Student: The target is VLRA from the sea lamprey, Petromyzon marinus: TALLGNDNVYELNLDYNQLQTLSAGVFDDLTELGTLYLNINQLKSLPSGVFDSLTKLTILQLDYNQLQSVPNGAFNALTKLETITLNVNVWDSVPHGAFDSLGKLETITLNTNNWDCSSCHILYPSDY

The starting binder is a nanobody: QVQLVESGGGSVQAGGSLRLSCAASGTTFSNYLIGWFRQAPGKEREGVAALVIRVGSTYYADSVKGRFTVSLDNAKNTVYLQMNSLKPEDTALYYCAAGDPRKSRGMGPSDFDYWGQGTQVTVSA

Where does it sit?

Tutor: Mostly on target loops around Tyr16, Ile40, Tyr64, Val88 and Trp115. Our binding labels come from scoring predicted structures, so both structures and outcomes are computed, not measured. Numbering is sequential along each chain. Substituted residues are always the binder's, and the residues they touch are the target's. Each candidate is compared with the parent, the best design so far.

Student: What do R54F and R102H do? In CDR2, Arg54 lies against Tyr16 and its backbone bonds to Gln18. In CDR3, Arg102 touches Tyr16 and forms a salt bridge with Asp15.

Tutor: Predicted affinity is far lower, and no reliable pose emerges. Histidine is shorter and mostly neutral, so losing the salt bridge is a plausible cause, though Phe54 may share the blame.

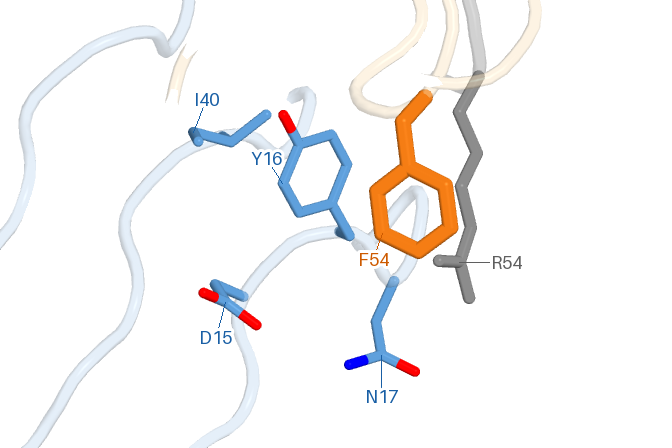
R54F laid onto the parent's pose near target Asp15, Tyr16 and Ile40, with the old side chain gray, the new one orange and target residues blue. Each close-up shows one of several predicted models, with close polar atoms joined by dashes; a bond that most other predictions lack is treated as absent in the text.

Student: What about V52L, S57N, R102K and R105Y? Val52 grazes Tyr16, Ile40 and Tyr64, and Ser57 hydrogen-bonds to the Asn41 backbone. Arg102 pairs with Asp15, while Arg105 touches Thr109 and bonds through its backbone to Asn87.

Tutor: This is a better predicted binder and becomes the parent. Leu52 settles against Ile40 and Tyr64, Asn57 keeps the bond and adds Gln66, and Lys102 keeps the salt bridge and adds Ile40. Tyr105 reaches Cys120 and Ile122, with another backbone bond to Asn111. Extra packing with polar links preserved probably explains the shared gain.

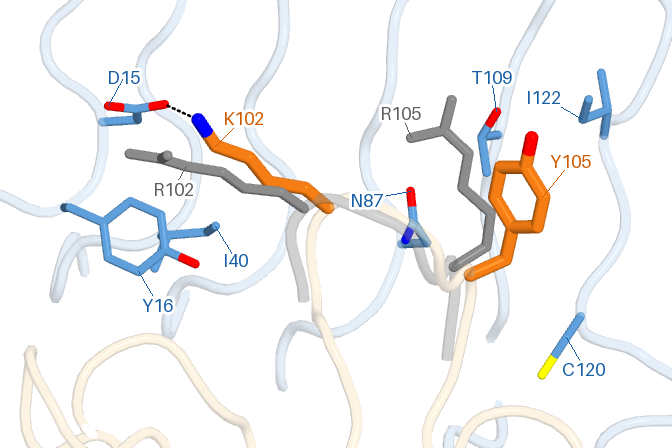
R105Y and R102K with target Asp15, Tyr16, Ile40, Asn87, Thr109, Cys120 and Ile122.

Student: And I34V with Y105S? Ile34 in CDR1 has no steady contact, while Tyr105 rests on Thr109, Cys120 and Ile122.

Tutor: Predicted affinity falls. Val34 stays off the interface, and Ser105 retains only the backbone bond to Asn87. Serine seems too small to cover the ring's patch.

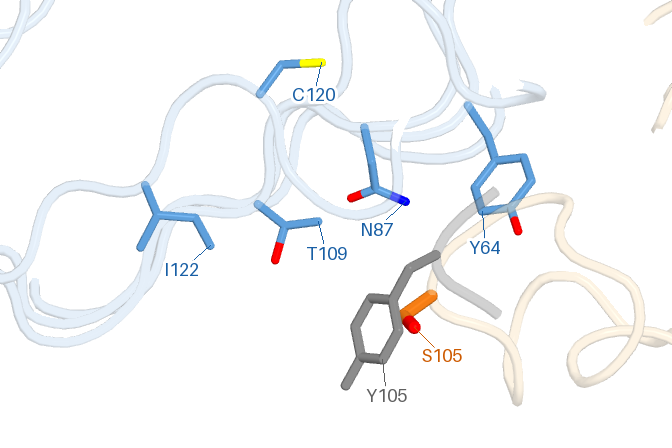
Y105S with target Asn87, Thr109, Cys120 and Ile122.

Student: How do N31D and N57Q fare? Asn31 contacts Tyr16, and Asn57 contacts Asn41 and Gln66.

Tutor: The model finds this candidate much less likely to bind and cannot place it confidently. Asp31 may bring negative charge too near target Asp15, or glutamine may overshoot the Asn41 backbone.

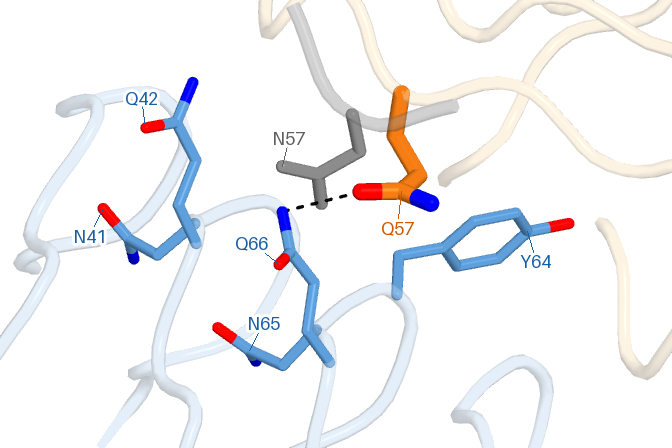
N57Q with target Asn41, Gln42 and Gln66.

Student: Take L33Y, G56P, N57W and G108R. Leu33 brushes Tyr64, Gly56 brushes Gln42, Asn57 bonds to Asn41, and Gly108 skims Asn114, Trp115 and Cys117.

Tutor: Together they are predicted to be severely damaging, with no dependable pose. Bulky side chains may crowd the interface, and proline could distort CDR2.

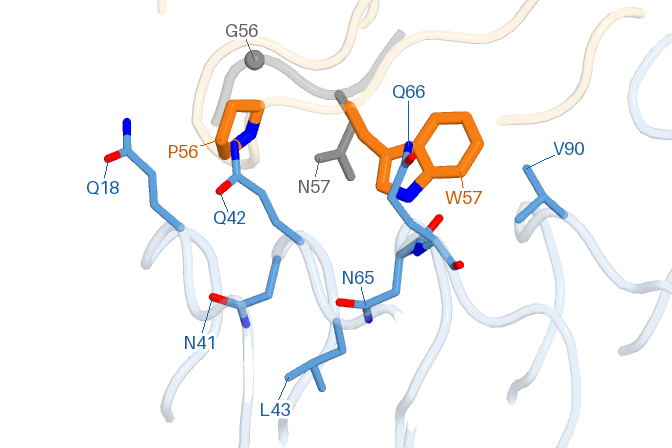
N57W and G56P laid onto the parent's pose near target Asn41, Gln42 and Gln66.

Student: What of G99L and G108A in CDR3? Gly99 has no steady contact, and Gly108 only skims the Trp115 loop.

Tutor: The pair is predicted to be advantageous and is carried forward. Leu99 meets Tyr64, and Ala108 meets Asp116 and Cys117. Binder Leu33 now packs against Tyr64 and framework Phe37 against Trp115, though some other contacts loosen. The new nonpolar groups probably fill gaps, and replacing glycines may steady the loop.

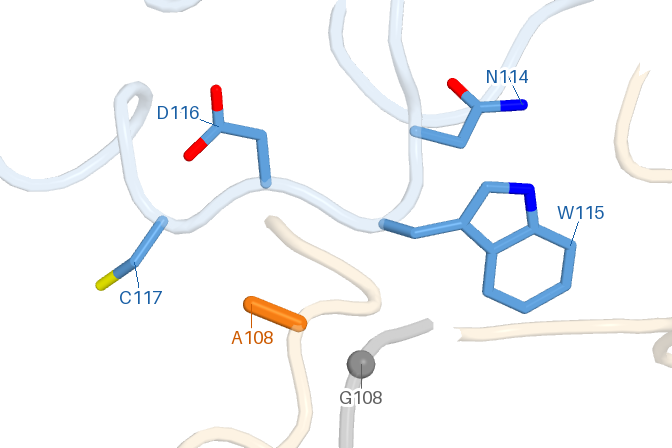
G108A with target Asn114, Trp115, Asp116 and Cys117.

Student: Then L33S with G106S? Leu33 packs against Tyr64, and the Gly106 backbone hydrogen-bonds to it.

Tutor: That gives a far poorer predicted binder, without a trustworthy pose. Serine offers the ring less nonpolar surface than leucine, and position 106 may need glycine's backbone freedom.

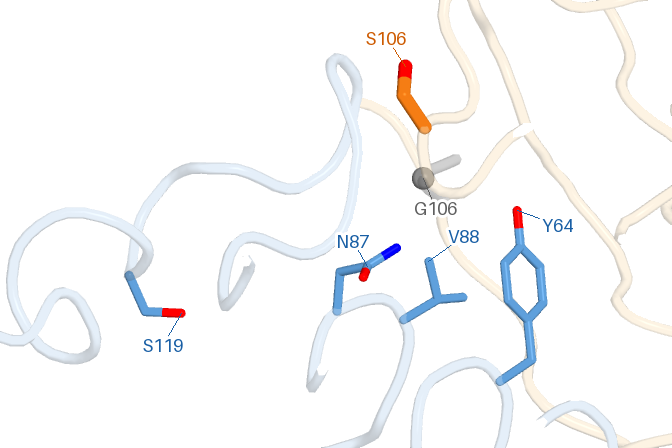
G106S with target Tyr64, Asn87 and Val88.

Student: And L99T with G106E? Both original residues contact Tyr64.

Tutor: Predicted affinity drops steeply, and the placement is uncertain. Threonine may fall short of the ring, while glutamate could force a charge into a tight space.

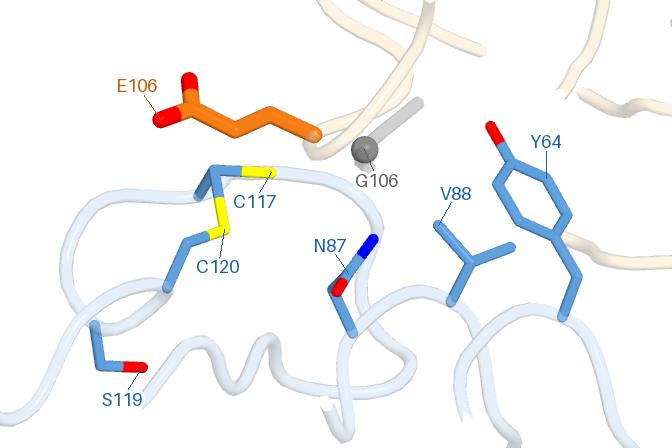
G106E with target Tyr64, Asn87, Val88 and Cys117.

Student: Consider Y59N, L99Y, P101F and G106N. Tyr59 bonds to the Asn65 backbone and covers Val88, Asn89 and Val90. The others contact Tyr64, with Pro101 also touching Ile40.

Tutor: By the model, binding is far less likely, and no pose is convincing. Removing one ring while adding others near target Tyr64 could spoil the fit in several places.

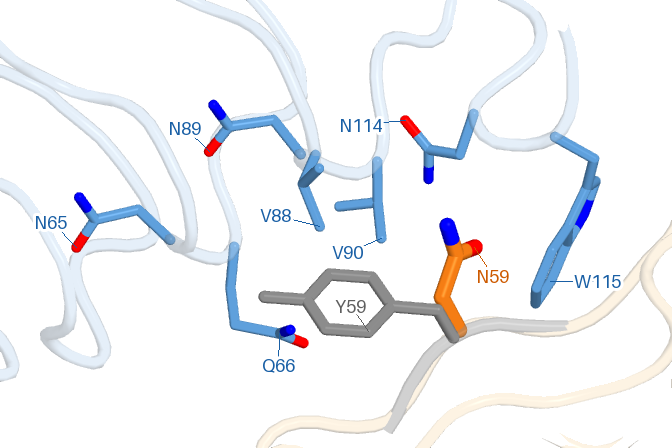
Y59N laid onto the parent's pose near target Asn65, Val88, Asn89 and Val90.

Student: How about A50V, V55S, N57T and A108H? Ala50 touches Trp115, and Val55 nestles among Tyr16, Ile40, Asn41 and Gln42. Asn57 bonds to the Asn41 and Tyr64 backbones, and Ala108 touches Asp116 and Cys117.

Tutor: The set is predicted to be very damaging and yields no reliable pose. Ser55 likely sacrifices nonpolar packing, and the replacements for the alanines may be too large.

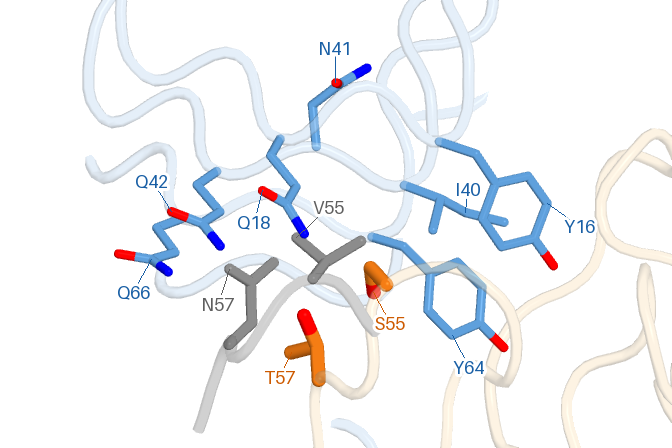
V55S and N57T with target Tyr16, Ile40, Asn41, Gln42 and Gln66.

Student: What happens with L33F and Y105F? Leu33 lies against Tyr64. In this parent, Tyr105 rests on Thr85, its backbone bonded to Asn87.

Tutor: Predicted affinity is much lower, with the pose unresolved. Phe33 might crowd target Tyr64, and the contacts don't explain why losing the hydroxyl at 105 would matter.

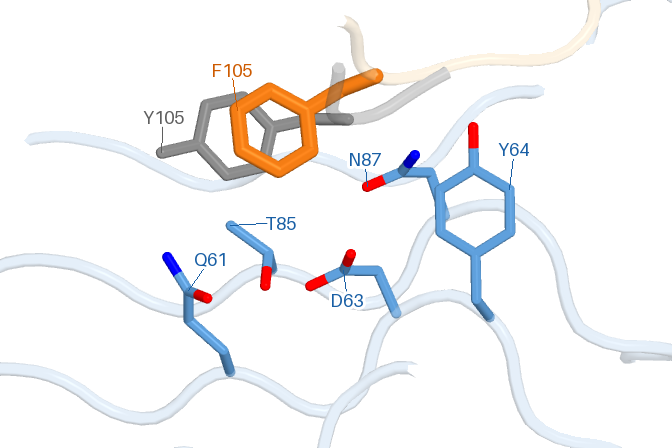
Y105F with target Gln61, Asp63, Thr85 and Asn87.

Student: And L99I with Y105R, where Leu99 touches Tyr64 and Tyr105 touches Thr85 and Asn87?

Tutor: It is a much poorer predicted binder. Ile99 hardly reaches Tyr64, Arg105 leaves Thr85, and binder Val55 loses much of its packing. New hydrogen bonds from binder Arg105 and Ser104 apparently cannot compensate.

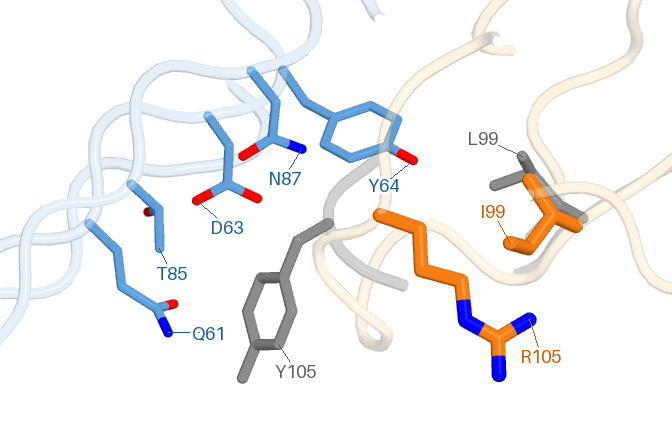
Y105R and L99I with target Asp63, Tyr64, Thr85 and Asn87.

Student: What about V55I and K102R? Val55 sits among Tyr16, Ile40, Asn41 and Gln42, while Lys102 pairs with Asp15 and touches Tyr16.

Tutor: Predicted affinity is higher, making this the parent. Ile55 keeps those contacts and adds Gln18, and Arg102 has the same partners as lysine. The extra carbon at 55 plausibly fills the site better, though its effect isn't isolated.

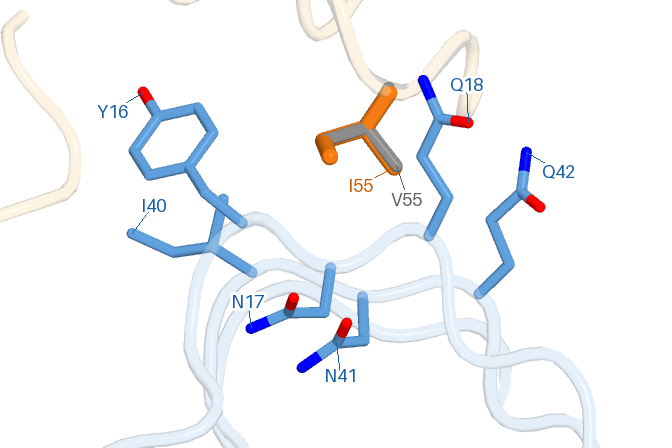
V55I with target Tyr16, Gln18, Ile40, Asn41 and Gln42.

Student: How does A50G do with Y105F? Ala50 touches Trp115, and Tyr105 touches Thr85 and Asn87.

Tutor: This candidate is much less likely to bind, by the model, and has no settled pose. Glycine removes the methyl facing target Trp115. Phe105 has now accompanied both this drop and an earlier one, so it is also suspect.

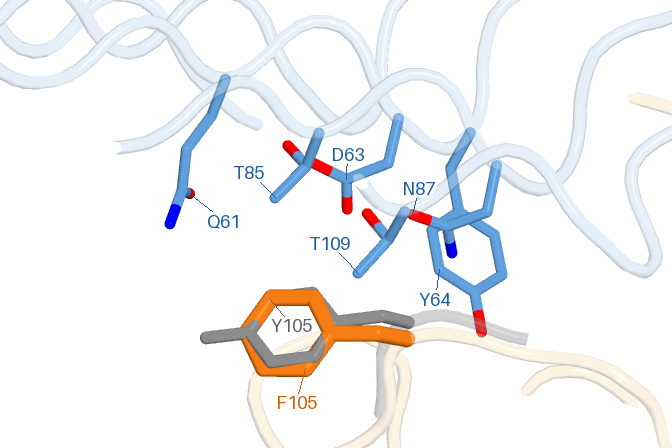
Y105F with target Gln61, Tyr64, Thr85 and Asn87.

Student: And M107K with D111M? Met107 packs against Val88, Asn114 and Trp115, and Asp111 hydrogen-bonds to Ser118.

Tutor: They are predicted to be highly damaging, leaving no credible pose. Lysine would put a charge in a largely nonpolar niche, and methionine is a poor partner for target Ser118.

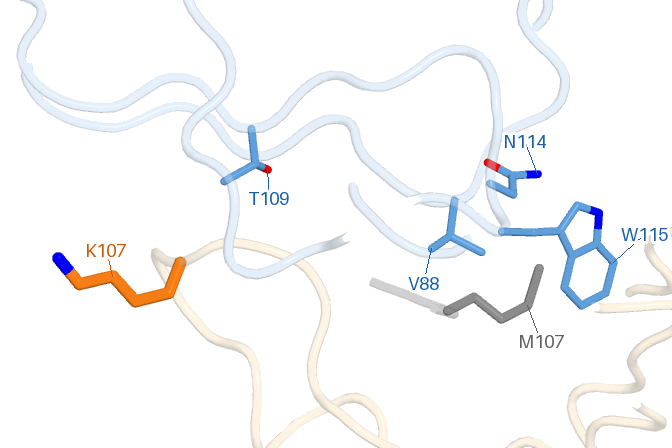
M107K laid onto the parent's pose near target Val88, Asn114 and Trp115.

Student: What do L52V and G106L do? Leu52 touches Ile40, and the Gly106 backbone bonds to Tyr64.

Tutor: Predicted affinity falls sharply. Val52 only grazes Ile40. Leu106 reaches Asn111, Cys117 and Cys120, but the Tyr64 bond disappears, as does binder Leu99's contact with that ring. The added bulk may displace CDR3.

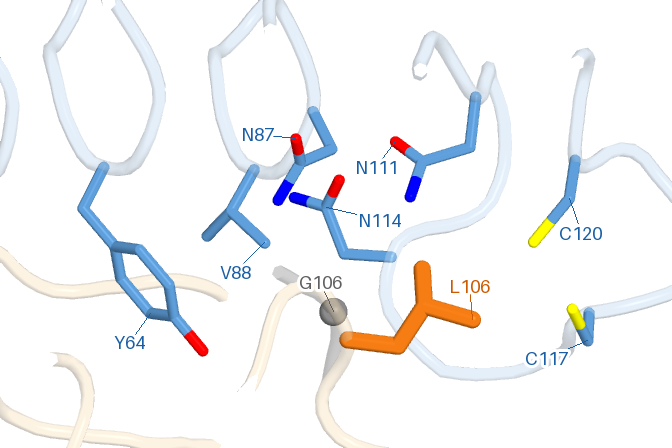
G106L with target Tyr64, Asn111, Cys117 and Cys120.

Student: Take I53S, I55V, N57T and A108G. Ile53 has no steady contact, Ile55 spans Tyr16, Gln18, Ile40, Asn41 and Gln42, Asn57 contacts Asn41 and Gln66, and Ala108 touches Asp116 and Cys117.

Tutor: The result is a poorer predicted binder. Ser53 stays clear of the target and Thr57 keeps asparagine's partners. Val55 loses its packing against Gln42, and Gly108 trades its packing for a backbone bond to Asn114. Binder Phe37 and Leu99 also lose contact, suggesting a looser fit.

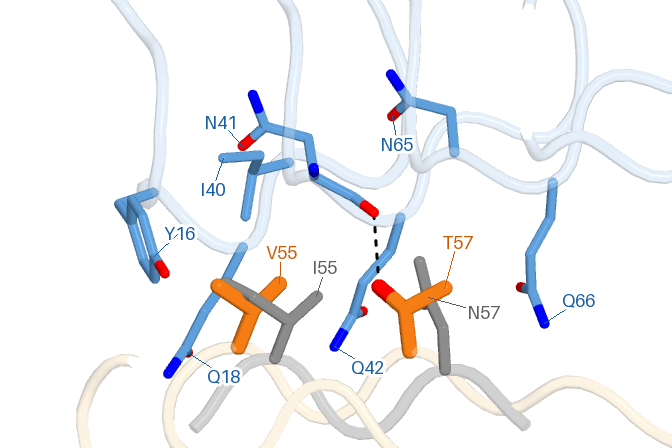
I55V and N57T with target Tyr16, Gln18, Asn41, Gln42 and Gln66.

Student: Which design is best overall?

Tutor: The parent carrying V52L, V55I, S57N, G99L, R105Y and G108A. It is a far better predicted binder than the start, with a confidently modelled interface.

Its sequence is: QVQLVESGGGSVQAGGSLRLSCAASGTTFSNYLIGWFRQAPGKEREGVAALLIRIGNTYYADSVKGRFTVSLDNAKNTVYLQMNSLKPEDTALYYCAALDPRKSYGMAPSDFDYWGQGTQVTVSA

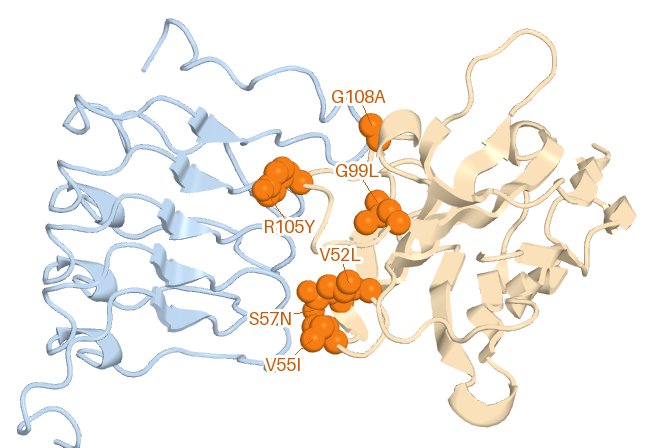
The whole final complex, with the target pale blue, the binder pale orange and side chains that differ from the start as orange spheres.

Student: So what does this target want from a binder?

Tutor: The predictions favor close nonpolar packing: binder Leu52 and Ile55 around target Ile40, Leu33, Leu99 and Pro101 around target Tyr64, and Phe37, Ala50 and Met107 against target Trp115. Tyrosines suit binder positions 59 and 105, and alanine suits 108. For polar links, they favor arginine or lysine at 102 for target Asp15, a short hydrogen-bonding side chain at 57 for target Asn41, and Asp111 for target Ser118.

Because substitutions come in groups, single-position lessons remain inferences. Still, the predictions argue against replacing Gly106, trimming the nonpolar contacts, putting charge at 107, or adding bulky side chains at 57 and 108.